# A nanobody against a Pseudomonas DUF1652 domain-containing protein

The nanobody covers a surface of the Pseudomonas DUF1652 domain-containing protein that combines an extended strand near the N terminus with a neighbouring, largely hydrophobic patch of helices. All structures and outcomes here are computed, so effects on binding are plausible estimates and not measurements.

Target sequence: MRNRVERMSLCSYVQAFFPMNFDVTLDRSDVNPDHRVLTVRDAVTHNTAVYEGPLLAIIDICSMGDIAARMCSQLAEQATGPRKSHLEMRQRA

Starting nanobody: DVQLVESGGGLVQPGGSLRLSCAASGRPLSSLANGWFRQAPGKAREFVVAINRGGRISDAVSLEGRFTISRDNAKNTVYLQINSLRPEDTAVYYCASVVPYEDDDDEDNLLYVYWGQGTLVTVSS

Backbone model:
């Protein structure tokens, strides 16, 4: 098994950035066809995080890594010390 | 066709350091975006760090900067330097490369992901 090539949907690829117990959905934006809406829900705590941004940011492994790291950190923080809801994440490309 | 082969895993003590290697063949590494993921027993695969074609680096914030990716284009090899090792870093570490795929994007975008076989890192007290 030396050569593993997987053709995968964008949603399956994005799932690889998150723990298995997180429900990941990826939808097209109704308003901007170049955007995607990424919703991640922790199935244990029911906390959610949402990201909307350009498809190219999700395809780029570094940008997707940044997005996922922030969403996971936000969800982990909600689980250990609930405070005011943070409904938005600032994104600087 | 790209092949990725990881090496450098093993048993280390907490607080130690380890360098993993990912030898690529089939394409120049400079034409690829590369990342490291890990999967601990019984857990989902987790993003660790990536480097894109332009050399920009992104790492998981929860890992506190202990993981550093680098590239040697002459050897066609990607490295992962792991410092201040902790028991929770025990996992199989995977090298990955991602290439966009256009032919089926009238529904969803598709990607080709090349995975190595993984290399096991065990951190024991």
């Amino acid at each position: 098994m030396r050569n593993r090539v997987e053709r995968m949907s964008l949603c399956s690829y994005v799932q690889a950035f998150f723990p298995m117990n997180f429900d990941v959905t990826l939808d097209r934006s109704d308003v901007n066809p170049d955007h995607r809406v990424l919703t991640v829900r922790d199935a244990v705590t029911h906390n959610t995080a949402v990201y909307e941004g350009p498809l190219l940011a999700i395809i780029d492994i570094c940008s997707m890594g940044d997005i996922a790291a922030r969403m996971c950190s936000q969800l982990a923080e909600q689980a250990t010390g609930p405070r005011k809801s943070h409904l938005e994440m600032r994104q600087r490309a | 066709d790209v092949q990725l082969v990881e090496s450098g895993g093993g048993l280390v003590q907490p607080g130690g350091s380890l360098r993993l290697s990912c030898a690529a063949s089939g394409r120049p590494l400079s034409s690829l975006a590369n990342g490291w993921f890990r999967q601990a027993p019984g857990k989902a695969r987790e993003f660790v760090v990536a480097i894109n074609r332009g050399g920009r680096i992104s790492d998981a914030v929860s890992l506190e900067g202990r993981f550093t990716i680098s590239r040697d284009n002459a050897k066609n090899t990607v490295y992962l330097q792991i410092n201040s090792l902790r028991p929770e870093d025990t996992a199989v570490y995977y090298c990955a490369s991602v290439v966009p795929y256009e032919d089926d994007d009238d529904e969803d975008n598709l990607l080709y992901v090349y995975w190595g076989q993984g290399t096991l890192v065990t951190v024991s007290s």

Numbering is sequential along each chain and follows no antibody scheme. At the start, the binder's CDR3 and the framework after it run along the target strand, hydrogen bonding backbone to backbone with target Arg4, Glu6, Met8 and Leu10. Binder Phe37 and Phe47 rest against target Phe17, while CDR2 meets the target around Ile61, Cys62 and Asp66.

Each step makes replacements in the binder and is compared with the parent sequence, the best design up to that point.

## Aspartate in place of Glu107

The variant with aspartate in place of Glu107 is a keeper, predicted to bind the target better. In CDR3, Glu107 hydrogen bonds through its backbone to target Arg28, whereas the shorter aspartate has no steady contact at this stage. Elsewhere, binder Arg45 gains a salt bridge with target Glu6, and binder Ser58 and Val98 pick up packing, while binder Asn109 loses its contact with target Arg36 and its packing on target Leu10. Any benefit therefore seems indirect.

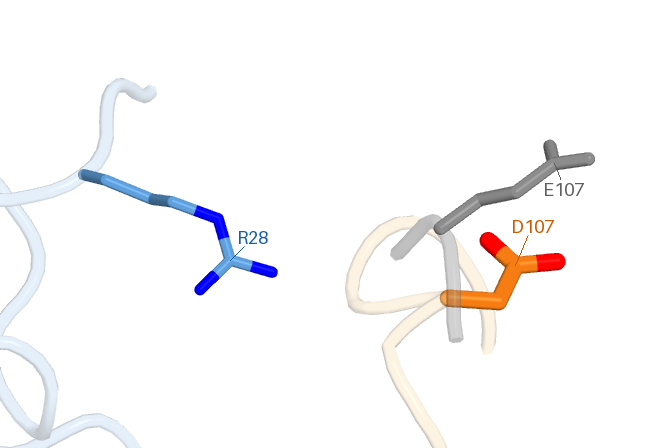
Aspartate in place of Glu107 is shown with target Arg28, with the old side chain gray, the new one orange and the target's residues blue. Here and below, any dashes link polar atoms that lie close in one sampled model; a bond that most other predictions lack is treated as absent in the text.

## Aspartate in place of Ser97

Judged against the parent sequence, aspartate in place of Ser97 confers improved predicted binding, and it is carried forward. Both residues, at the base of CDR3, only graze target Ile61. A new contact appears between binder Val61 and target Ala69, but the contacts offer no clear explanation for the gain.

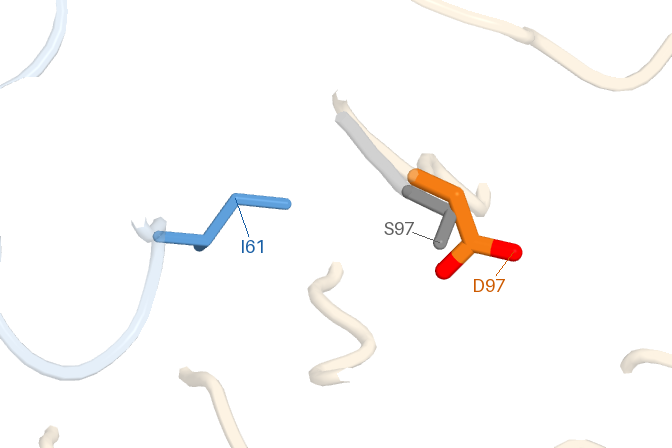
Aspartate in place of Ser97 is shown with target Ile61.

## Methionine in place of Ser58

With methionine in place of Ser58, the modelled complex is far less stable, and the parent stays. This CDR2 serine packs against target Cys62 and Gly65 and hydrogen bonds to both the backbone and side chain of target Asp66. Methionine touches the same residues but makes neither bond, which suggests that extra hydrophobic bulk cannot substitute for a well-placed hydroxyl.

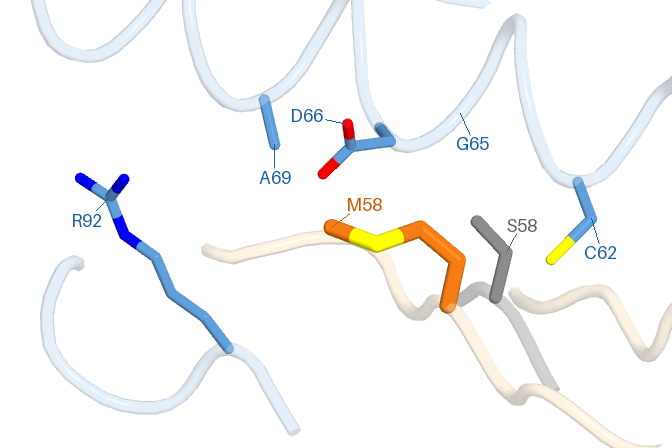
Methionine in place of Ser58 is shown with target Cys62, Gly65, Asp66, Ala69 and Arg92.

## Glycine in place of Ser58

The variant with glycine in place of Ser58 is dropped, as it is predicted to bind far worse. Glycine loses the hydrogen bonds and scarcely reaches target Cys62 and Asp66. A new bond from binder Arg56 to target Ser63 does not compensate. Since both a larger and a smaller residue fare badly, the missing hydroxyl is the likely common cause.

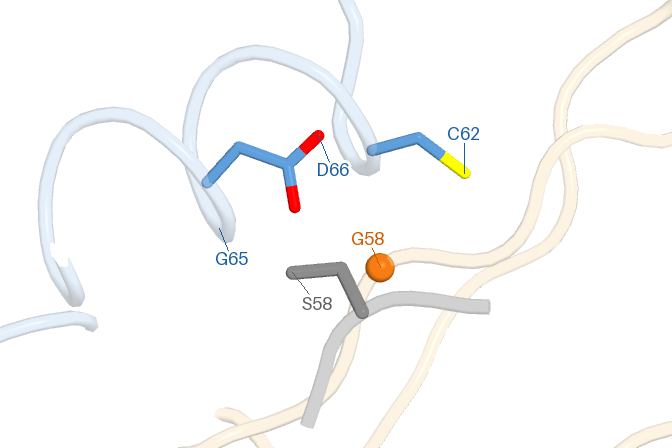
Glycine in place of Ser58 is shown with target Cys62, Gly65 and Asp66.

## Arginine in place of Gly35 and threonine in place of Ser58

Relative to the parent sequence, arginine in place of Gly35 with threonine in place of Ser58 confers greatly diminished predicted binding, and neither is kept. The prediction cannot place this binder reliably, so its contacts are unknown. Gly35, in CDR1, lies at the edge of contact with target Ile61, where a long charged side chain may not fit. Threonine retains a hydroxyl but adds a methyl group. Their effects cannot be separated.

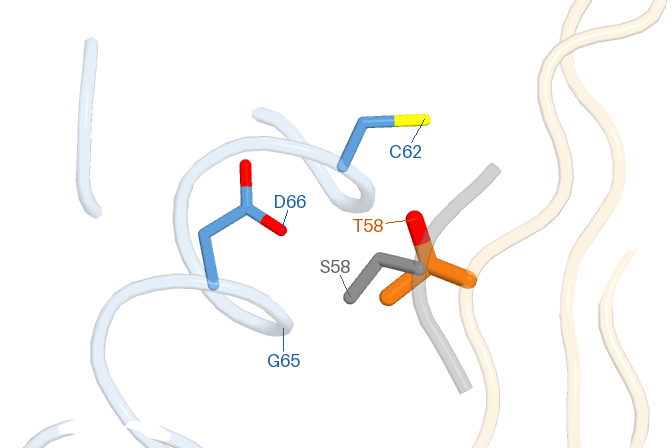
Threonine in place of Ser58 is shown with target Cys62, Gly65 and Asp66.

## Glycine in place of Ser58 and asparagine in place of Leu111

With glycine in place of Ser58 and asparagine in place of Leu111, the complex is expected to be far less stable, and the pair is discarded. Glycine again gives up the bonds to target Asp66. In CDR3, Leu111 packs against target Met8, Leu10, Tyr13 and Ile59. The polar asparagine keeps the backbone bond to Met8 but packs only on Tyr13. Glycine is already very costly alone, so asparagine's share is uncertain.

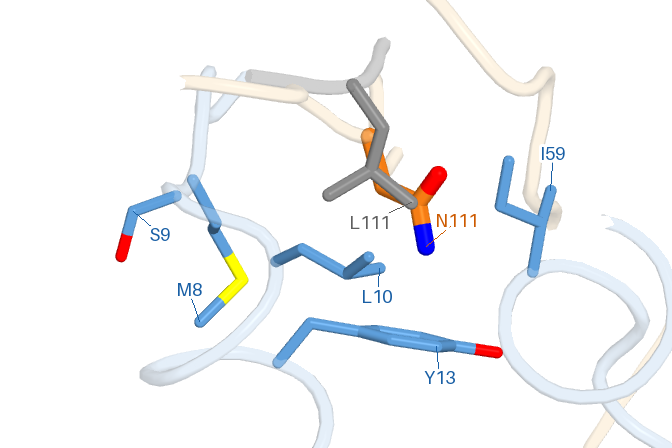
Asparagine in place of Leu111 is shown with target Met8, Ser9, Leu10, Tyr13 and Ile59.

## Glutamate in place of Gly35 and histidine in place of Arg56

The variant with glutamate in place of Gly35 and histidine in place of Arg56 is dropped, with far worse predicted binding. No dependable binding geometry emerges. In the parent, Arg56 of CDR2 forms a salt bridge with target Asp66, which a shorter, mostly neutral histidine is unlikely to reproduce. Glutamate also brings charge near target Ile61, so either replacement could be responsible.

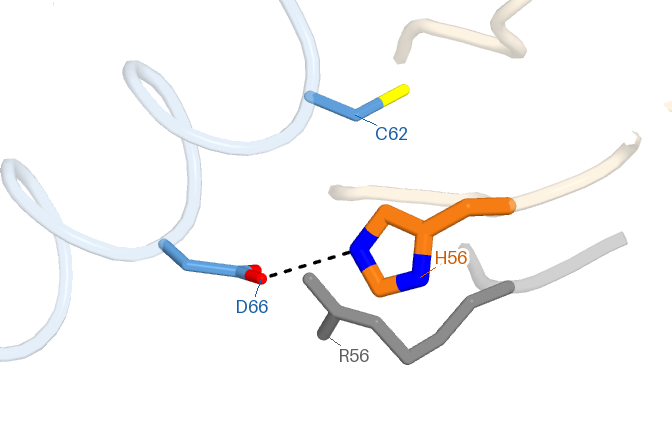
Histidine in place of Arg56 is shown with target Cys62 and Asp66.

## Leucine in place of Tyr101 and tyrosine in place of Leu110

Judged against the parent sequence, leucine in place of Tyr101 with tyrosine in place of Leu110 confers improved predicted binding, and both CDR3 replacements are carried forward. Position 101 has no lasting target contact with either residue. Leu110 packs only on target Arg7, whereas tyrosine spreads over target Arg7, Met8 and Ser9. A broad ring lying along the strand is a plausible source of the gain, although neither replacement is tested alone.

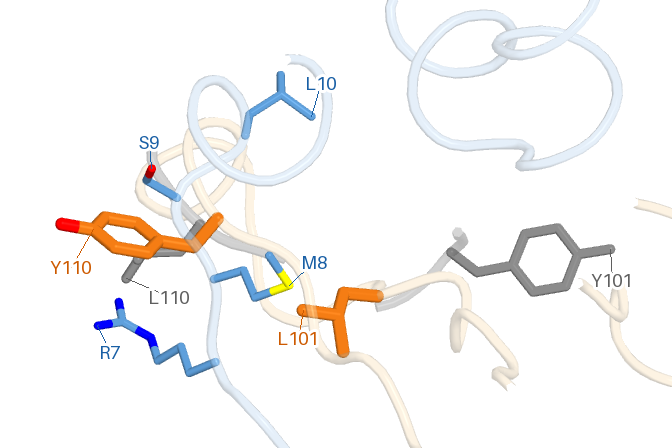
Tyrosine in place of Leu110 and leucine in place of Tyr101 are shown with target Arg7, Met8, Ser9 and Leu10.

## Isoleucine in place of Val98 and threonine in place of Tyr112

With isoleucine in place of Val98 and threonine in place of Tyr112, both in CDR3, the modelled complex is less stable, so the parent stays. Isoleucine packs on target Tyr13 and Ile61 just as valine does. Threonine gives up the tyrosine's packing on target Val5 and Arg7 and only brushes target Val5 and Glu6. Either crowding at 98 or the change at 112 could account for the loss.

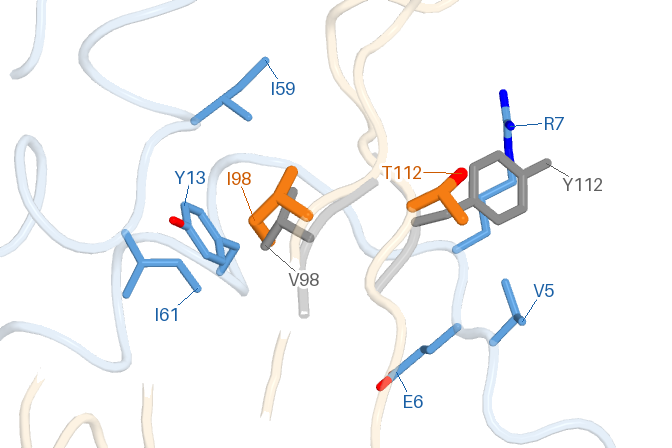
Isoleucine in place of Val98 and threonine in place of Tyr112 are shown with target Val5, Glu6, Arg7, Tyr13, Ile59 and Ile61.

## Phenylalanine in place of Leu111

The variant with phenylalanine in place of Leu111 is predicted to bind worse and is dropped. It retains the backbone bond to target Met8 and the packing on target Met8, Leu10 and Tyr13, so the contacts do not explain the decline. The rigid ring may simply fit this hydrophobic site less well.

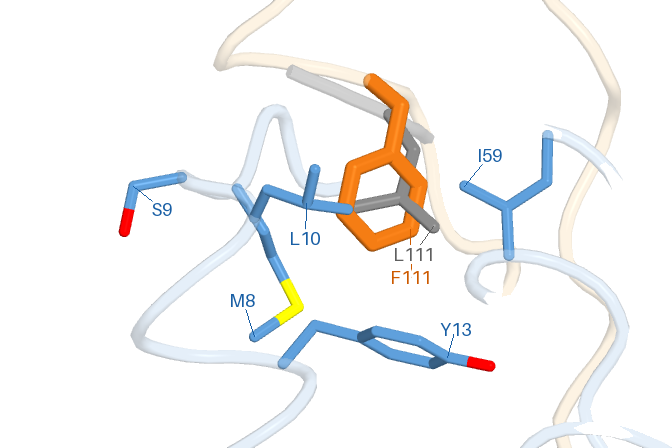
Phenylalanine in place of Leu111 is shown with target Met8, Ser9, Leu10, Tyr13 and Ile59.

## Serine in place of Tyr112

Compared with the parent sequence, serine in place of Tyr112 confers essentially no change in predicted binding, and tyrosine stays. Like threonine, serine loses the packing on target Val5 and Arg7 and only skims the strand. The ring thus appears dispensable. The earlier paired loss may owe more to isoleucine at 98, or to threonine's branched shape, than to removing the ring.

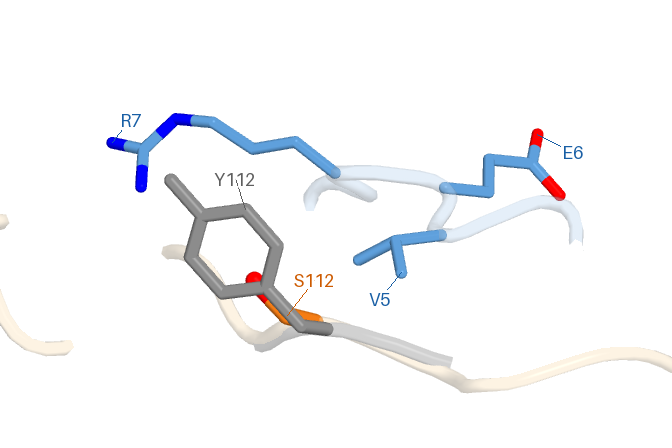
Serine in place of Tyr112 is shown with target Val5, Glu6 and Arg7.

## Aspartate in place of Ala50

With aspartate in place of Ala50, the complex is predicted to be far less stable, and the replacement is discarded. Both residues pack from CDR2 against target Ile61 and Cys62, but aspartate presses a charge onto this nonpolar surface, probably at a high cost in lost hydration. Its neighbours also suffer: binder Phe47 leaves target Ile61, and binder Ser58 loses its packing on target Cys62 and its bond to the backbone of target Asp66.

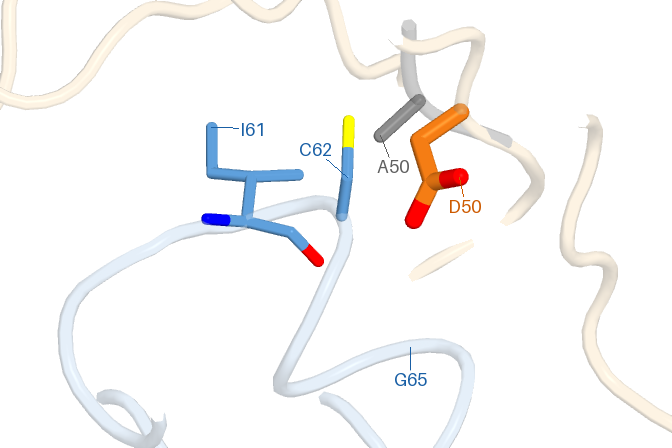
Aspartate in place of Ala50 is shown with target Ile61, Cys62 and Gly65.

## Aspartate in place of Leu111

The variant with aspartate in place of Leu111 is dropped, being expected to bind far worse. Leucine's packing and its backbone bond to target Met8 disappear, leaving only glancing contact with target Arg7 and Met8. The backbone bonds from binder Asn109, Val113 and Trp115 to target Leu10, Glu6 and Arg4 go too. Leucine appears to be a hydrophobic anchor that holds the whole strand pairing in place.

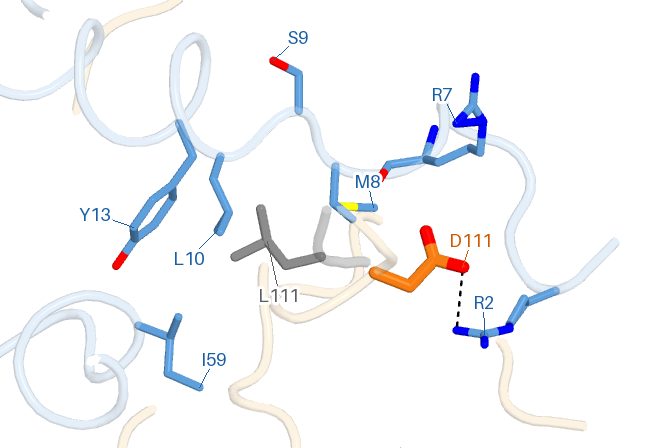
Aspartate in place of Leu111 is shown with target Arg2, Arg7, Met8, Ser9, Leu10, Tyr13 and Ile59.

## Aspartate in place of Asn109

Judged against the parent sequence, aspartate in place of Asn109 leaves predicted binding about the same and is not adopted. This CDR3 position keeps its backbone bond to target Leu10 and adds a salt bridge with target Arg36. The bridge may gain little more than it costs to strip water from the charges.

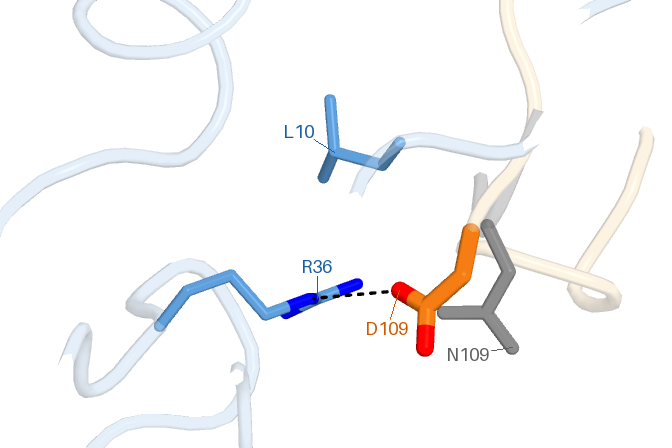
Aspartate in place of Asn109 is shown with target Leu10 and Arg36.

## Leucine in place of Asp108

With leucine in place of Asp108, the modelled complex is about equally stable, and the parent stays. This CDR3 aspartate forms salt bridges with target Arg28 and Arg36, while leucine makes no steady contact. Binder Gln117 gains packing on target Arg4. Together with the previous step, this suggests that charge pairing with these arginines contributes little.

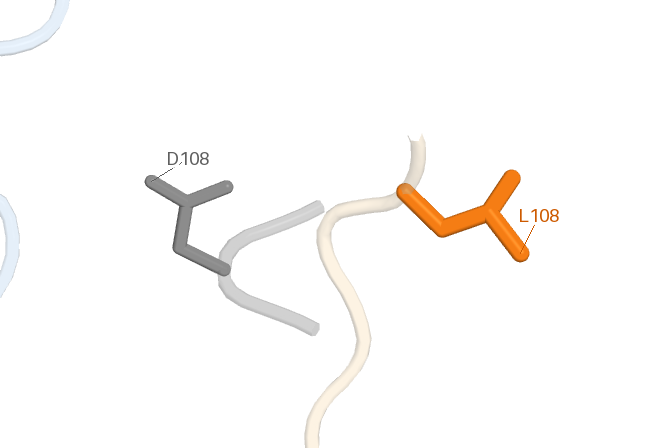
Leucine in place of Asp108 is shown with the old binder laid onto the new pose, and no target residue is close enough to be drawn.

## Glutamate in place of Gly35

The variant with glutamate in place of Gly35 alone is predicted to bind far worse and is dropped. Where glycine hardly reaches target Ile61, glutamate packs on it and on target Tyr13, and hydrogen bonds to the tyrosine. However, binder Phe37 loses target Phe17 and Ile61, and binder Phe47 loses target Gly65. The added bulk and charge seem to displace more valuable aromatic packing. This replacement could by itself explain the earlier result with histidine at 56.

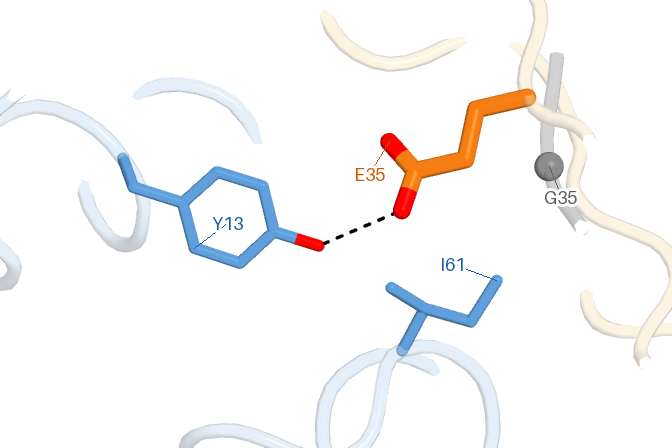
Glutamate in place of Gly35 is shown with target Tyr13 and Ile61.

## Glutamate in place of Val113

Relative to the parent sequence, glutamate in place of Val113 confers diminished predicted binding and is not kept. This CDR3 position retains its backbone bond to target Glu6 and its packing on target Met8. However, Glu6 loses its salt bridge with binder Arg45 and its side-chain hydrogen bond with binder Trp115. A second negative charge nearby plausibly disturbs that network.

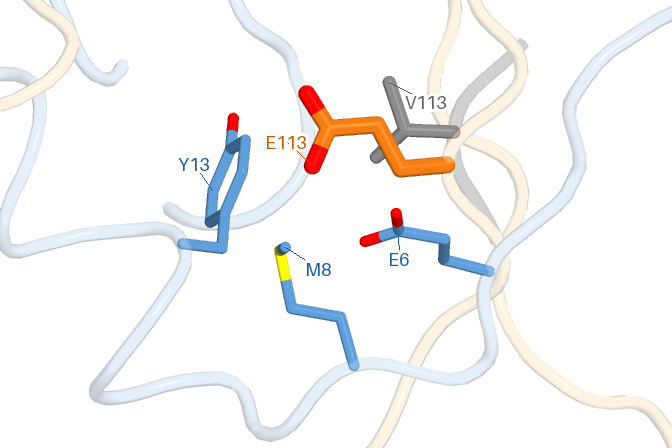
Glutamate in place of Val113 is shown with target Glu6, Met8 and Tyr13.

## Alanine in place of Gly35 and phenylalanine in place of Ser58

With alanine in place of Gly35 and phenylalanine in place of Ser58, the complex is expected to be far less stable, and the pair is discarded. Alanine now packs on target Ile61, but binder Phe47 and Ala50 lose their contact with it. Phenylalanine covers target Cys62, Gly65 and Asp66 without serine's hydrogen bonds to Cys62 and Asp66. That echoes methionine at 58, although alanine may also contribute.

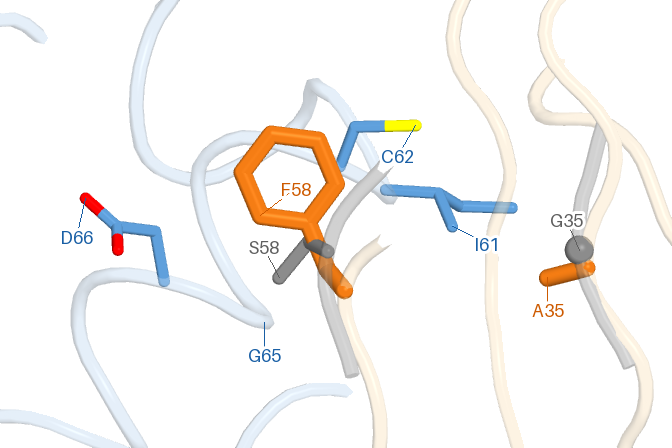
Phenylalanine in place of Ser58 and alanine in place of Gly35 are shown with target Ile61, Cys62, Gly65 and Asp66.

## The resulting design

The best design has aspartate in place of Ser97, leucine in place of Tyr101, aspartate in place of Glu107 and tyrosine in place of Leu110. It is predicted to bind far better than the starting nanobody, and its interface is modelled with confidence. In this complex, binder Asp107 forms a salt bridge with target Arg7.

Final nanobody: DVQLVESGGGLVQPGGSLRLSCAASGRPLSSLANGWFRQAPGKAREFVVAINRGGRISDAVSLEGRFTISRDNAKNTVYLQINSLRPEDTAVYYCADVVPLEDDDDDDNYLYVYWGQGTLVTVSS

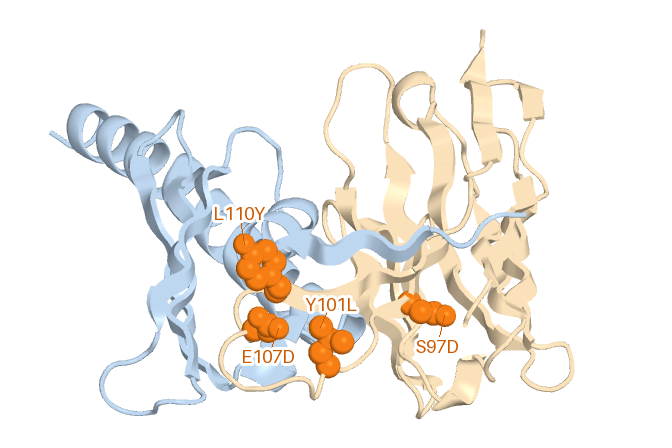
The whole final complex is shown with the target pale blue, the binder pale orange and the side chains that differ from the start as orange spheres.

## What this target wants from a binder

Along the target strand, the predictions favor continuous backbone pairing through binder positions 109, 111, 113 and 115. Leucine at 111 anchors it against target Met8, Leu10 and Tyr13, where phenylalanine does worse and aspartate far worse. Valine is preferred to glutamate at 113, beside target Glu6. Tyrosine at 110 probably helps by covering the strand, with the caveat that it arrives together with leucine at 101.

On the helices, the predictions favor a close, nonpolar fit. Glycine at 35 and alanine at 50 appear to leave room for binder Phe37 and Phe47 against target Phe17 and Ile61, and acidic side chains at either small position are to be avoided. Position 58 calls for serine, whose small hydroxyl side chain bonds to target Asp66.

Aspartates at 97 and 107 are favored for reasons that are less clear, while positions 108, 109 and 112 tolerate the single replacements tried. Overall, the predictions reward preserving the strand pairing, the hydrophobic fit and the serine's hydrogen bonds more than adding salt bridges to target Arg28 and Arg36.